# Nanobody mutations against an Icd-like protein

Target, the host cell division inhibitor Icd-like protein from Erwiniaceae (possibly a single domain): MKMTQCKKHSLYVWRFGTTRIDDERETIKPQTVIAHTEHEARSSLDDYICYFAGKRPASPAEISTYQ

Starting binder, a 118-residue nanobody: QVQLVESGGGLVQPGGSLRLSCVASGFTDRPLAMNWFRQAPGKEREFVAGVNWYSGTTYYADSVKGRFTVSRDDAKNTVYLQMNSLKPEDTGVYYCKRFSEGGFDVLWGQGTQVTVSS

Modelled complex:
């Protein structure tokens, strides 16, 4: 991320109830994603319809492993 | 009042094309996704194509890949299904479905009939 052109965001663990976009049974399963923003988090699960279920700040251990 | 209205169906010969529209009205939130389904007589409704509203990524059933294209117009709250190289097995009633954060939705349109026959 270029510091001069981007707004910096805290890192969160995002929780969703998810179903695959093409799943005709629409089974809901939980998933979590570590991301700076909701848009980033939802975009990383683009095969899924994501129902927001919460977020929390990422722990130091989670931050250290985030790519 | 919220509603979904499909249109653009009709009778077409094999190899022909149709463009379906699904207009959403009365909604105050952004959709999570909008999908097209179809149902032929005596069969269960099946997924055809869809779009994830956050990523813009489109998805297709194997039976329609390369022939159908989903697109959207955010300003008009409309999703489209361009259907090319139509086959008799594409015959059925086509429905759109809107997925909403608060709705868990089962909101379907009334459907539009597509008939592919010589």
């Amino acid at each position: 991320m270029k510091m001069t052109q981007c707004k910096k965001h805290s890192l969160y663990v995002w929780r969703f109830g998810t179903t695959r976009i093409d799943d005709e049974r629409e089974t809901i399963k939980p998933q979590t994603v570590i991301a700076h923003t909701e848009h980033e988090a939802r975009s990383s699960l683009d095969d899924y319809i994501c129902y927001f279920a919460g977020k929390r700040p990422a722990s130091p251990a989670e931050i250290s492993t985030y790519q | 009042q919220v509603q979904l209205v499909e249109s653009g169906g009709g009778l077409v010969q094999p190899g022909g094309s149709l463009r379906l529209s699904c207009v959403a009205s009365g909604f105050t939130d952004r959709p999570l996704a909008m999908n097209w389904f179809r149902q032929a007589p005596g069969k269960e409704r099946e997924f055809v194509a869809g779009v994830n509203w956050y990523s813009g990524t489109t998805y297709y059933a194997d039976s329609v890949k390369g022939r159908f294209t989903v697109s959207r117009d955010d300003a008009k709250n409309t999703v489209y299904l361009q259907m090319n190289s139509l086959k008799p097995e594409d015959t059925g009633v086509y429905y759109c479905k809107r997925f909403s954060e608060g709705g868990f939705d089962v909101l379907w349109g009334q459907g539009t009939q597509v008939t592919v026959s010589s």

The site on the target combined hydrophobic side chains (Ile21, Ile49, Tyr51) with acidic loops (Asp22 to Glu26, and Asp46 with Asp47) and a helix bearing Arg42. The starting binder reached it with all three complementarity-determining regions (CDRs) and part of its framework.

Every structure and outcome here was computed, and none was measured. Numbering is sequential along each chain and follows no antibody scheme. Residues belong to the binder unless identified as the target's, and the parent sequence means the best design at that point.

## Design 1: p.Tyr59His, p.Phe104Tyr

In CDR2, Tyr59 lay against target Ile21 and hydrogen-bonded to target Asp46 and Asp47, while Phe104 in CDR3 rested on target Tyr51. Scoring p.Tyr59His with p.Phe104Tyr suggested much better binding, and this design became the parent sequence.

His59 kept the contact with target Ile21 and hydrogen bonds to the target's Asp46 backbone and Asp47 side chain. Tyr104 had no consistent partner in this model. A smaller polar ring may have suited the acidic loop, but the contacts did not explain so large a gain, and neither mutation was tested alone.

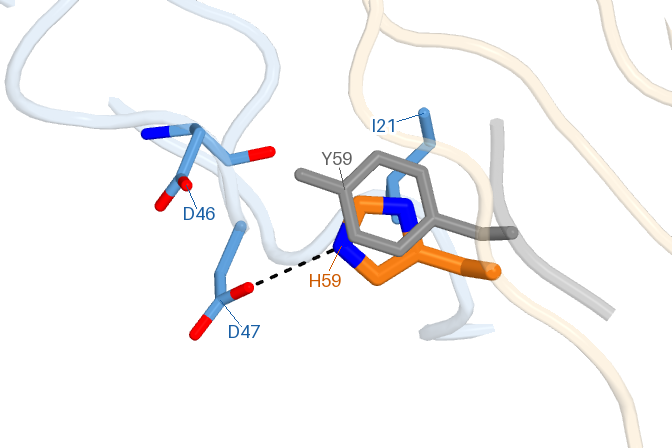
The p.Tyr59His mutation beside target Ile21, Asp46 and Asp47, with the old side chain gray, the new one orange and target residues blue. Each close-up shows one of several predicted models, with close polar atoms joined by dashes; the discussion ignores those that don't recur across predictions.

## Design 2: p.Phe99Asn, p.Gly103Asn, p.Val106Ala

Within CDR3, Phe99 leaned on target Glu26 and Ile49, whereas Gly103 and Val106 made no lasting contact. With p.Phe99Asn, p.Gly103Asn and p.Val106Ala on the binder, predicted affinity increased relative to the parent sequence, and all three were carried forward.

Asn99 stayed against target Ile49 and hydrogen-bonded to target Tyr51. Asn103 grazed target Tyr51, and Ala106 target Glu26. Among other shifts, Ser55 gained a hydrogen bond to target Asp46 and Phe47 let go of target Glu24. The new bond from Asn99 plausibly helped, although its share could not be separated.

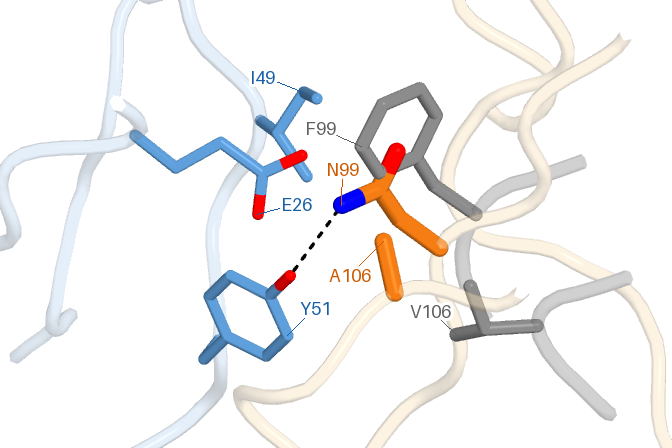
The p.Phe99Asn and p.Val106Ala mutations with target Glu26, Ile49 and Tyr51.

## Design 3: p.Gly102Thr

Gly102 in CDR3 only brushed target Tyr51. The p.Gly102Thr mutation left the binder's predicted hold looser than that of the parent sequence and was dropped.

Thr102 found no stable contact. Glu101 lost its hydrogen bond to the backbone of target Phe52 and Tyr104 left target Ile28, though Ala33 and Trp108 gained packing. Glycine allows backbone angles that threonine disfavors, so it may have helped position its neighbors.

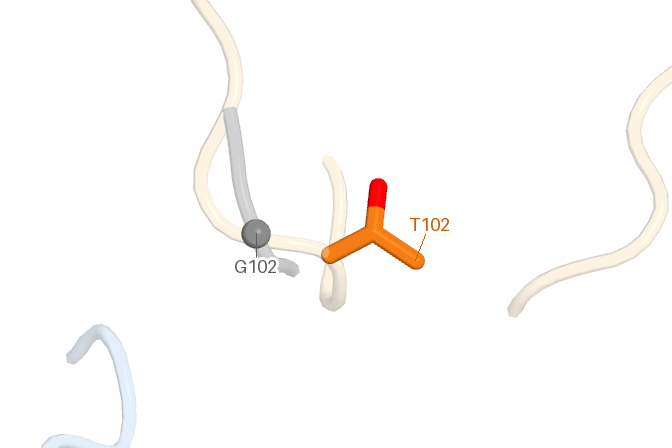
Close-up of p.Gly102Thr.

## Design 4: p.Lys97Arg

Lys97 in CDR3 lay against target Glu26 and formed a salt bridge with it. Scoring p.Lys97Arg suggested better binding, and the mutation joined the parent sequence.

Arg97 preserved those interactions and added hydrogen bonds to the backbone of target Ile21 and Asp23. Framework Arg45 also gained a salt bridge with target Glu24. Arginine's broad guanidinium group probably let it pair with the acid and engage the loop backbone at once.

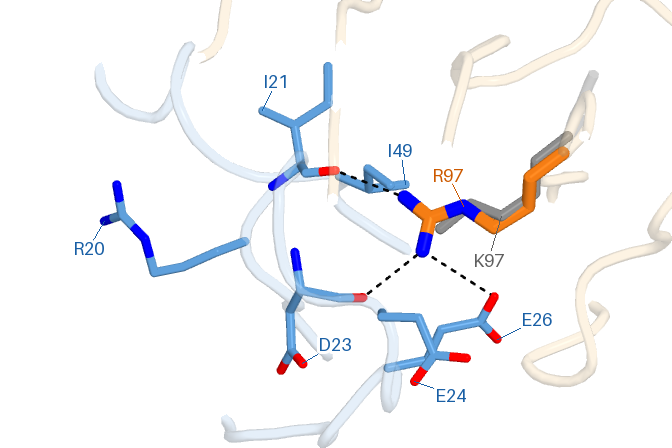
The p.Lys97Arg mutation with target Arg20, Ile21, Asp23, Glu24, Glu26 and Ile49.

## Design 5: p.Gly50Asp, p.Tyr54Ile, p.Tyr104Ser

In CDR2, Gly50 grazed target Ile21, and Tyr54 covered target His39 and Arg42 while hydrogen-bonding to that histidine's backbone. Tyr104 by now rested on target Ile28 and Tyr51. With p.Gly50Asp, p.Tyr54Ile and p.Tyr104Ser, predicted affinity fell far below that of the parent sequence, which was retained.

The binder could not be placed reliably, so its new contacts were unknown. Removing aromatic surface and putting a charge beside target Ile21 were both plausible causes.

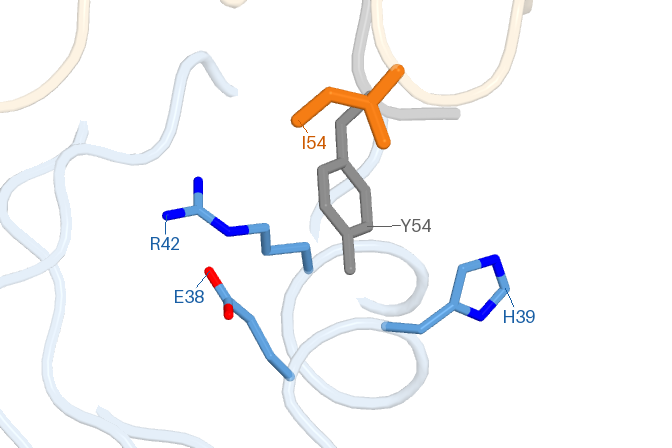
The p.Tyr54Ile mutation, laid onto the parent pose, with target Glu38, His39 and Arg42.

## Design 6: p.Asn99Lys, p.Glu101Leu

Asn99 touched target Ile49 and hydrogen-bonded to target Tyr51. Glu101, also in CDR3, formed a salt bridge with target Arg42 and bonded to the backbone of target Phe52. Together, p.Asn99Lys and p.Glu101Leu left the predicted hold far looser than the parent's and were discarded.

No dependable model of the complex emerged. Leucine cannot make glutamate's polar interactions, and lysine may have been too long to replace the asparagine's bond; either could have been responsible.

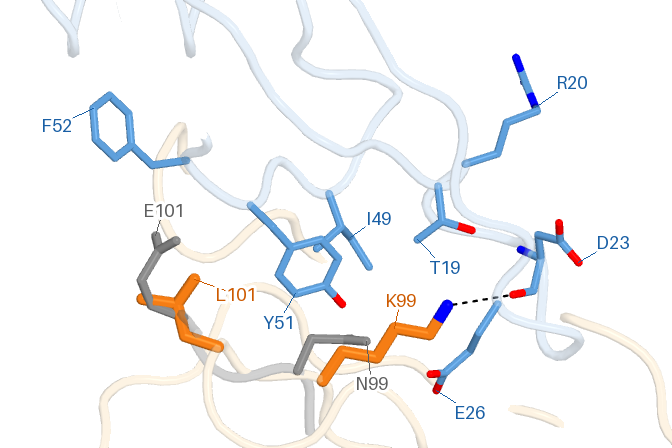
The p.Asn99Lys and p.Glu101Leu mutations with target residues including Glu26, Ile49, Tyr51 and Phe52.

## Design 7: p.Tyr54Lys

Tyr54 met the target helix at His39 and Arg42. Scoring p.Tyr54Lys suggested much poorer binding, and the parent sequence stood.

The binder's position became uncertain after this single change, which marked Tyr54 as important in the model. Lysine probably gave up the ring's flat packing surface while bringing a positive charge near target Arg42.

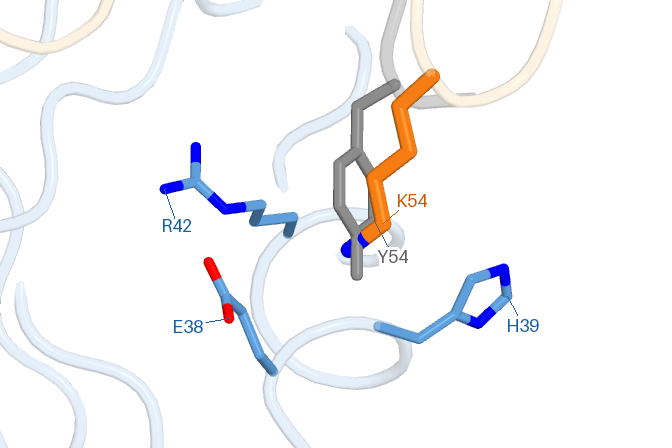
The p.Tyr54Lys mutation, laid onto the parent pose, with target Glu38, His39 and Arg42.

## Design 8: p.Asn35Asp, p.Asn103His

Asn35 in CDR1 sat against target Ile21, and Asn103 skimmed target Tyr51. In the variant carrying p.Asn35Asp and p.Asn103His, computed affinity decreased sharply relative to the parent sequence, so neither was kept.

Asp35 made only glancing contact with target Ile21 and Ile49, His103 still skimmed target Tyr51, and framework Phe37 parted from target Asp23. The cost of stripping water from a carboxylate beside hydrophobic residues was a likely reason, though p.Asn35Asp was not isolated.

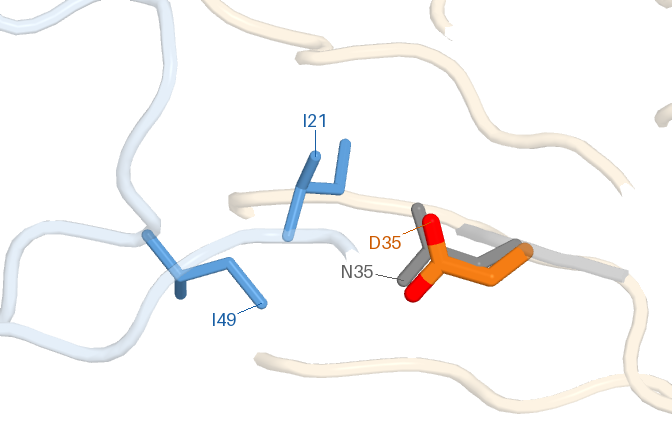
The p.Asn35Asp mutation with target Ile21 and Ile49.

## Design 9: p.Asn35Pro, p.Arg97Gly, p.Ser100Pro

Asn35 contacted target Ile21, Arg97 engaged target Ile21, Asp23 and Glu26, and Ser100 in CDR3 lightly touched target Tyr51. The combination of p.Asn35Pro, p.Arg97Gly and p.Ser100Pro left the modelled hold much looser, and the parent sequence remained.

The prediction did not settle on a binding arrangement. Glycine removed the side chain that held the acidic loop, and either proline may also have distorted the binder's backbone.

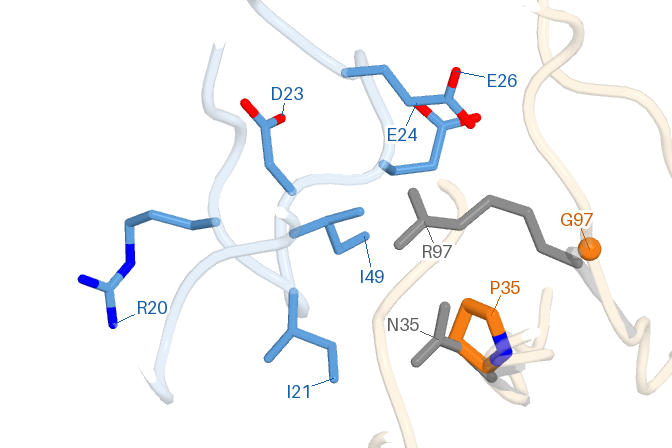
The p.Arg97Gly and p.Asn35Pro mutations, laid onto the parent pose, with target residues including Ile21, Asp23 and Glu26.

## Design 10: p.Pro31Val, p.Tyr54Lys

Pro31 in CDR1 had no regular partner, while Tyr54 lay on target His39 and Arg42. Scoring p.Pro31Val with p.Tyr54Lys suggested far poorer binding than the parent's, and the pair was set aside.

Again there was no trustworthy placement. Since p.Tyr54Lys had done the same alone, it probably sufficed here, and p.Pro31Val offered no evident rescue.

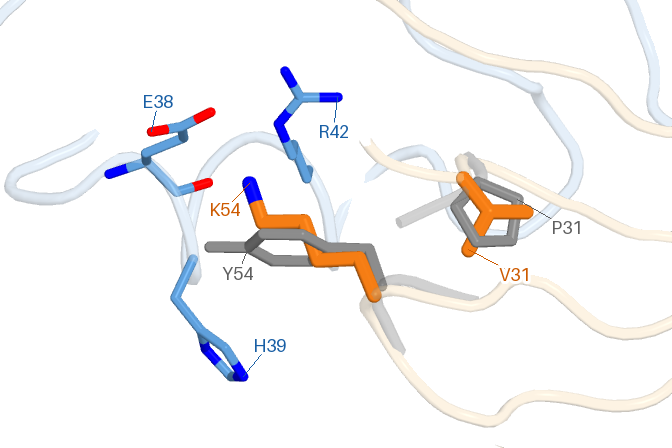
The p.Tyr54Lys and p.Pro31Val mutations, laid onto the parent pose, with target Glu38, His39 and Arg42.

## Design 11: p.Asp105Glu

Asp105 in CDR3 made no persistent contact with the target. With p.Asp105Glu on the binder, predicted affinity roughly matched that of the parent sequence, which was kept.

Glu105 likewise had no steady partner. Lengthening an unengaged side chain while preserving its charge presumably changed little at the interface.

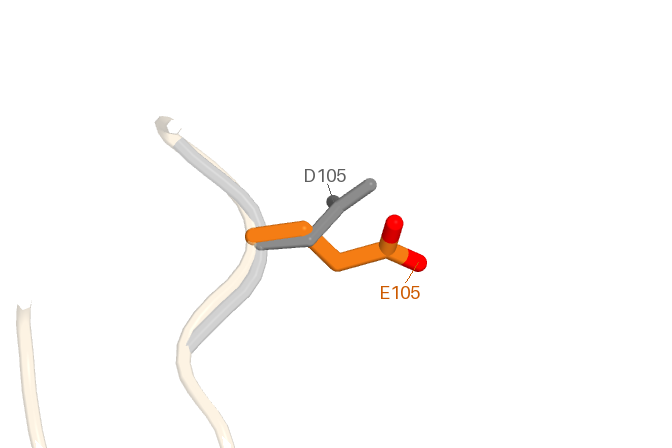
Close-up of p.Asp105Glu.

## Design 12: p.Ala106Gly

Ala106 just reached target Glu26. The p.Ala106Gly mutation left the expected hold looser than that of the parent sequence and was not adopted.

The Gly106 backbone hydrogen-bonded to target Glu26, but Asp105 now lay close to that same acid. Repulsion between like charges, or added loop flexibility, may have outweighed the new bond.

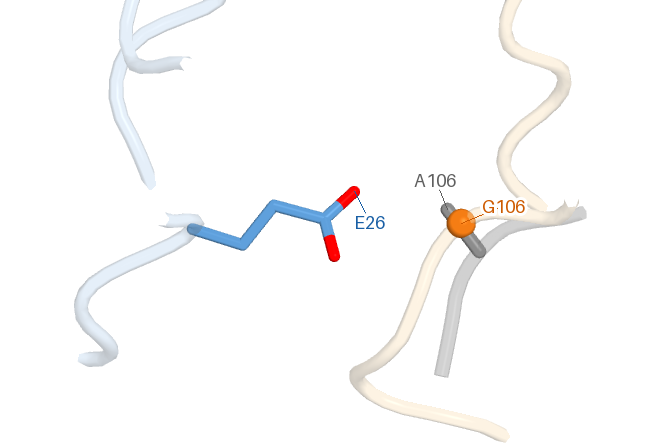
The p.Ala106Gly mutation with target Glu26.

## Design 13: p.Asn99Thr

Asn99 combined packing against target Ile49 with a hydrogen bond to target Tyr51. Scoring p.Asn99Thr suggested poorer binding, so the parent sequence kept asparagine.

Thr99 retained the packing but lacked the hydrogen bond, and contacts around target Ile21 rearranged, with Ala33 arriving and Phe47 leaving. Threonine's hydroxyl may have been too near the backbone to reach the tyrosine, consistent with the role proposed for Asn99 in design 2.

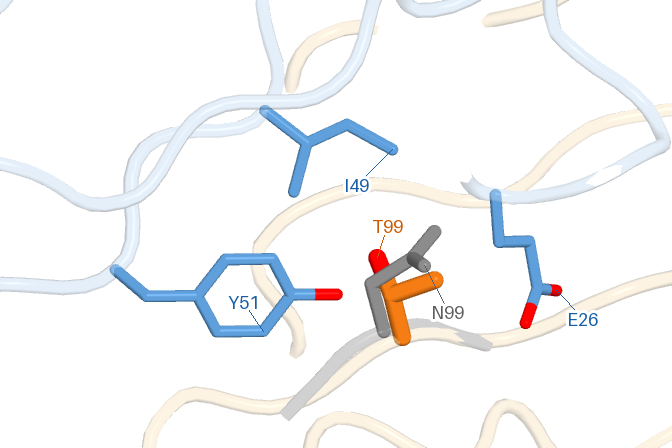
The p.Asn99Thr mutation with target Glu26, Ile49 and Tyr51.

## Design 14: p.Ala33Leu, p.Arg97Ala, p.Glu101Thr

Ala33 in CDR1 sat on target Ile49, while Arg97 and Glu101 formed salt bridges with target Glu26 and Arg42, respectively. With p.Ala33Leu, p.Arg97Ala and p.Glu101Thr, computed affinity decreased greatly, and the parent sequence was unchanged.

The complex was too uncertain to read contacts from. Removing the charged partners was a likely cause, and leucine may also have crowded target Ile49.

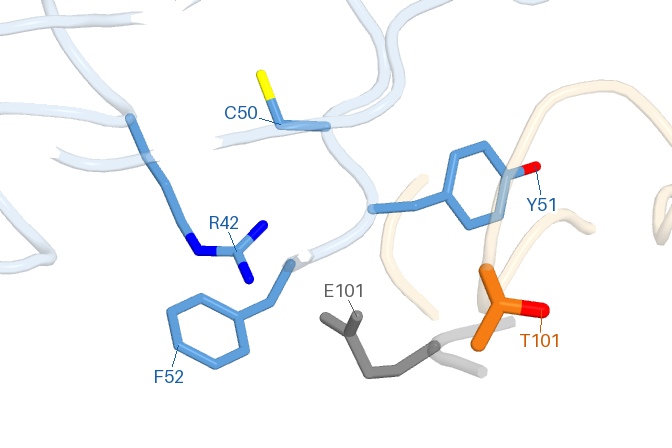
The p.Glu101Thr mutation, laid onto the parent pose, with target Arg42, Cys50, Tyr51 and Phe52.

## Design 15: p.Ser55Ala, p.Asn103Thr

Ser55 in CDR2 hydrogen-bonded to target Asp46, and Asn103 brushed target Tyr51. Introducing p.Ser55Ala and p.Asn103Thr left the predicted hold about as it was, and the parent sequence stayed.

Ala55 rested against target Asp46, and Thr57 also lost its hydrogen bond to that residue. Thr103 still brushed target Tyr51. The hydroxyl bonds apparently contributed little, perhaps because water could replace them, although offsetting effects could not be excluded.

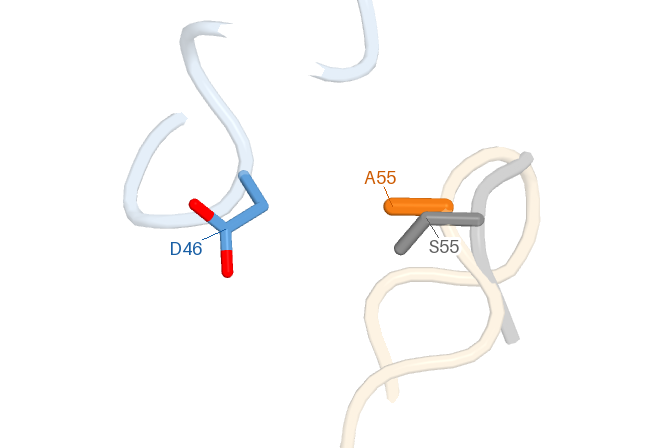
The p.Ser55Ala mutation with target Asp46.

## Design 16: p.Leu32Phe

Leu32 in CDR1 nestled against target Ile49 and Tyr51. Scoring p.Leu32Phe suggested much poorer binding than the parent's, and the mutation was rejected.

Phe32 kept those contacts and extended to target Arg42, while Glu101 lost its salt bridge to that arginine and its bond to the backbone of target Phe52. Phe47 also left target Ile21. The larger ring probably displaced Glu101, trading valuable polar interactions for extra packing.

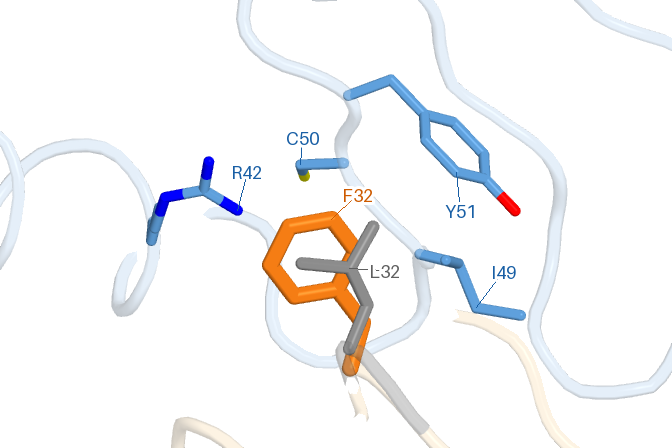
The p.Leu32Phe mutation with target Arg42, Ile49, Cys50 and Tyr51.

## Design 17: p.Leu32Met, p.Gly50Ala, p.Asn99Asp

Leu32 and Asn99 both contacted target Ile49 and Tyr51, and Gly50 lay at the edge of target Ile21. With p.Leu32Met, p.Gly50Ala and p.Asn99Asp, predicted affinity decreased steeply relative to the parent sequence, and none was retained.

No reliable pose was obtained, leaving the cause open. Asp99 may have been repelled by target Glu26, or Met32 and Ala50 may have fitted poorly.

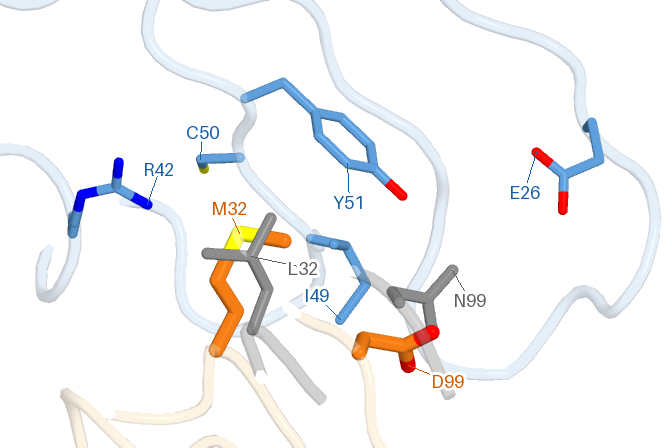
The p.Leu32Met and p.Asn99Asp mutations with target Glu26, Arg42, Ile49, Cys50 and Tyr51.

## The resulting binder

The best sequence overall was that of design 4: QVQLVESGGGLVQPGGSLRLSCVASGFTDRPLAMNWFRQAPGKEREFVAGVNWYSGTTHYADSVKGRFTVSRDDAKNTVYLQMNSLKPEDTGVYYCRRNSEGNYDALWGQGTQVTVSS

It carried p.Tyr59His, p.Lys97Arg, p.Phe99Asn, p.Gly103Asn, p.Phe104Tyr and p.Val106Ala. Its predicted binding was far better than that of the starting binder, with moderate confidence in the modelled interface.

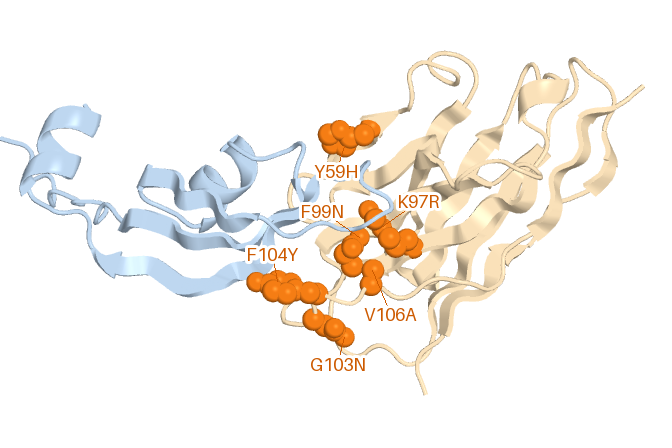
The whole final complex, with the target pale blue, the binder pale orange and side chains that differ from the start as orange spheres.

## What this target wants from a binder

The predictions favored complementary charges on either side of the hydrophobic patch: arginine at 97 for the target's acidic loop around Glu26, and glutamate at 101 for target Arg42 and the Phe52 backbone. Glu101 was never mutated alone, but designs 3 and 16 both disturbed it and fared worse. Against the target helix, tyrosine at 54 was strongly preferred to lysine.

Over target Ile49 and Tyr51, the models favored leucine over the bulkier phenylalanine at 32, and a neutral, hydrogen-bonding asparagine at 99. His59 at the target's Asp46 loop and Tyr104 on target Ile28 and Tyr51 were favored as a pair. Asn52 and framework Phe37, Arg45 and Phe47 also lined the interface but went untested, while positions 55, 103 and 105 tolerated modest changes.

The predictions argued for keeping Gly102 and Ala106, probably for the shape of CDR3, and against any bulk that crowds Glu101. Less certainly, because the mutations came in groups, they disfavored acids at 35, 50 or 99 beside the target's isoleucines, and prolines at 35 or 100.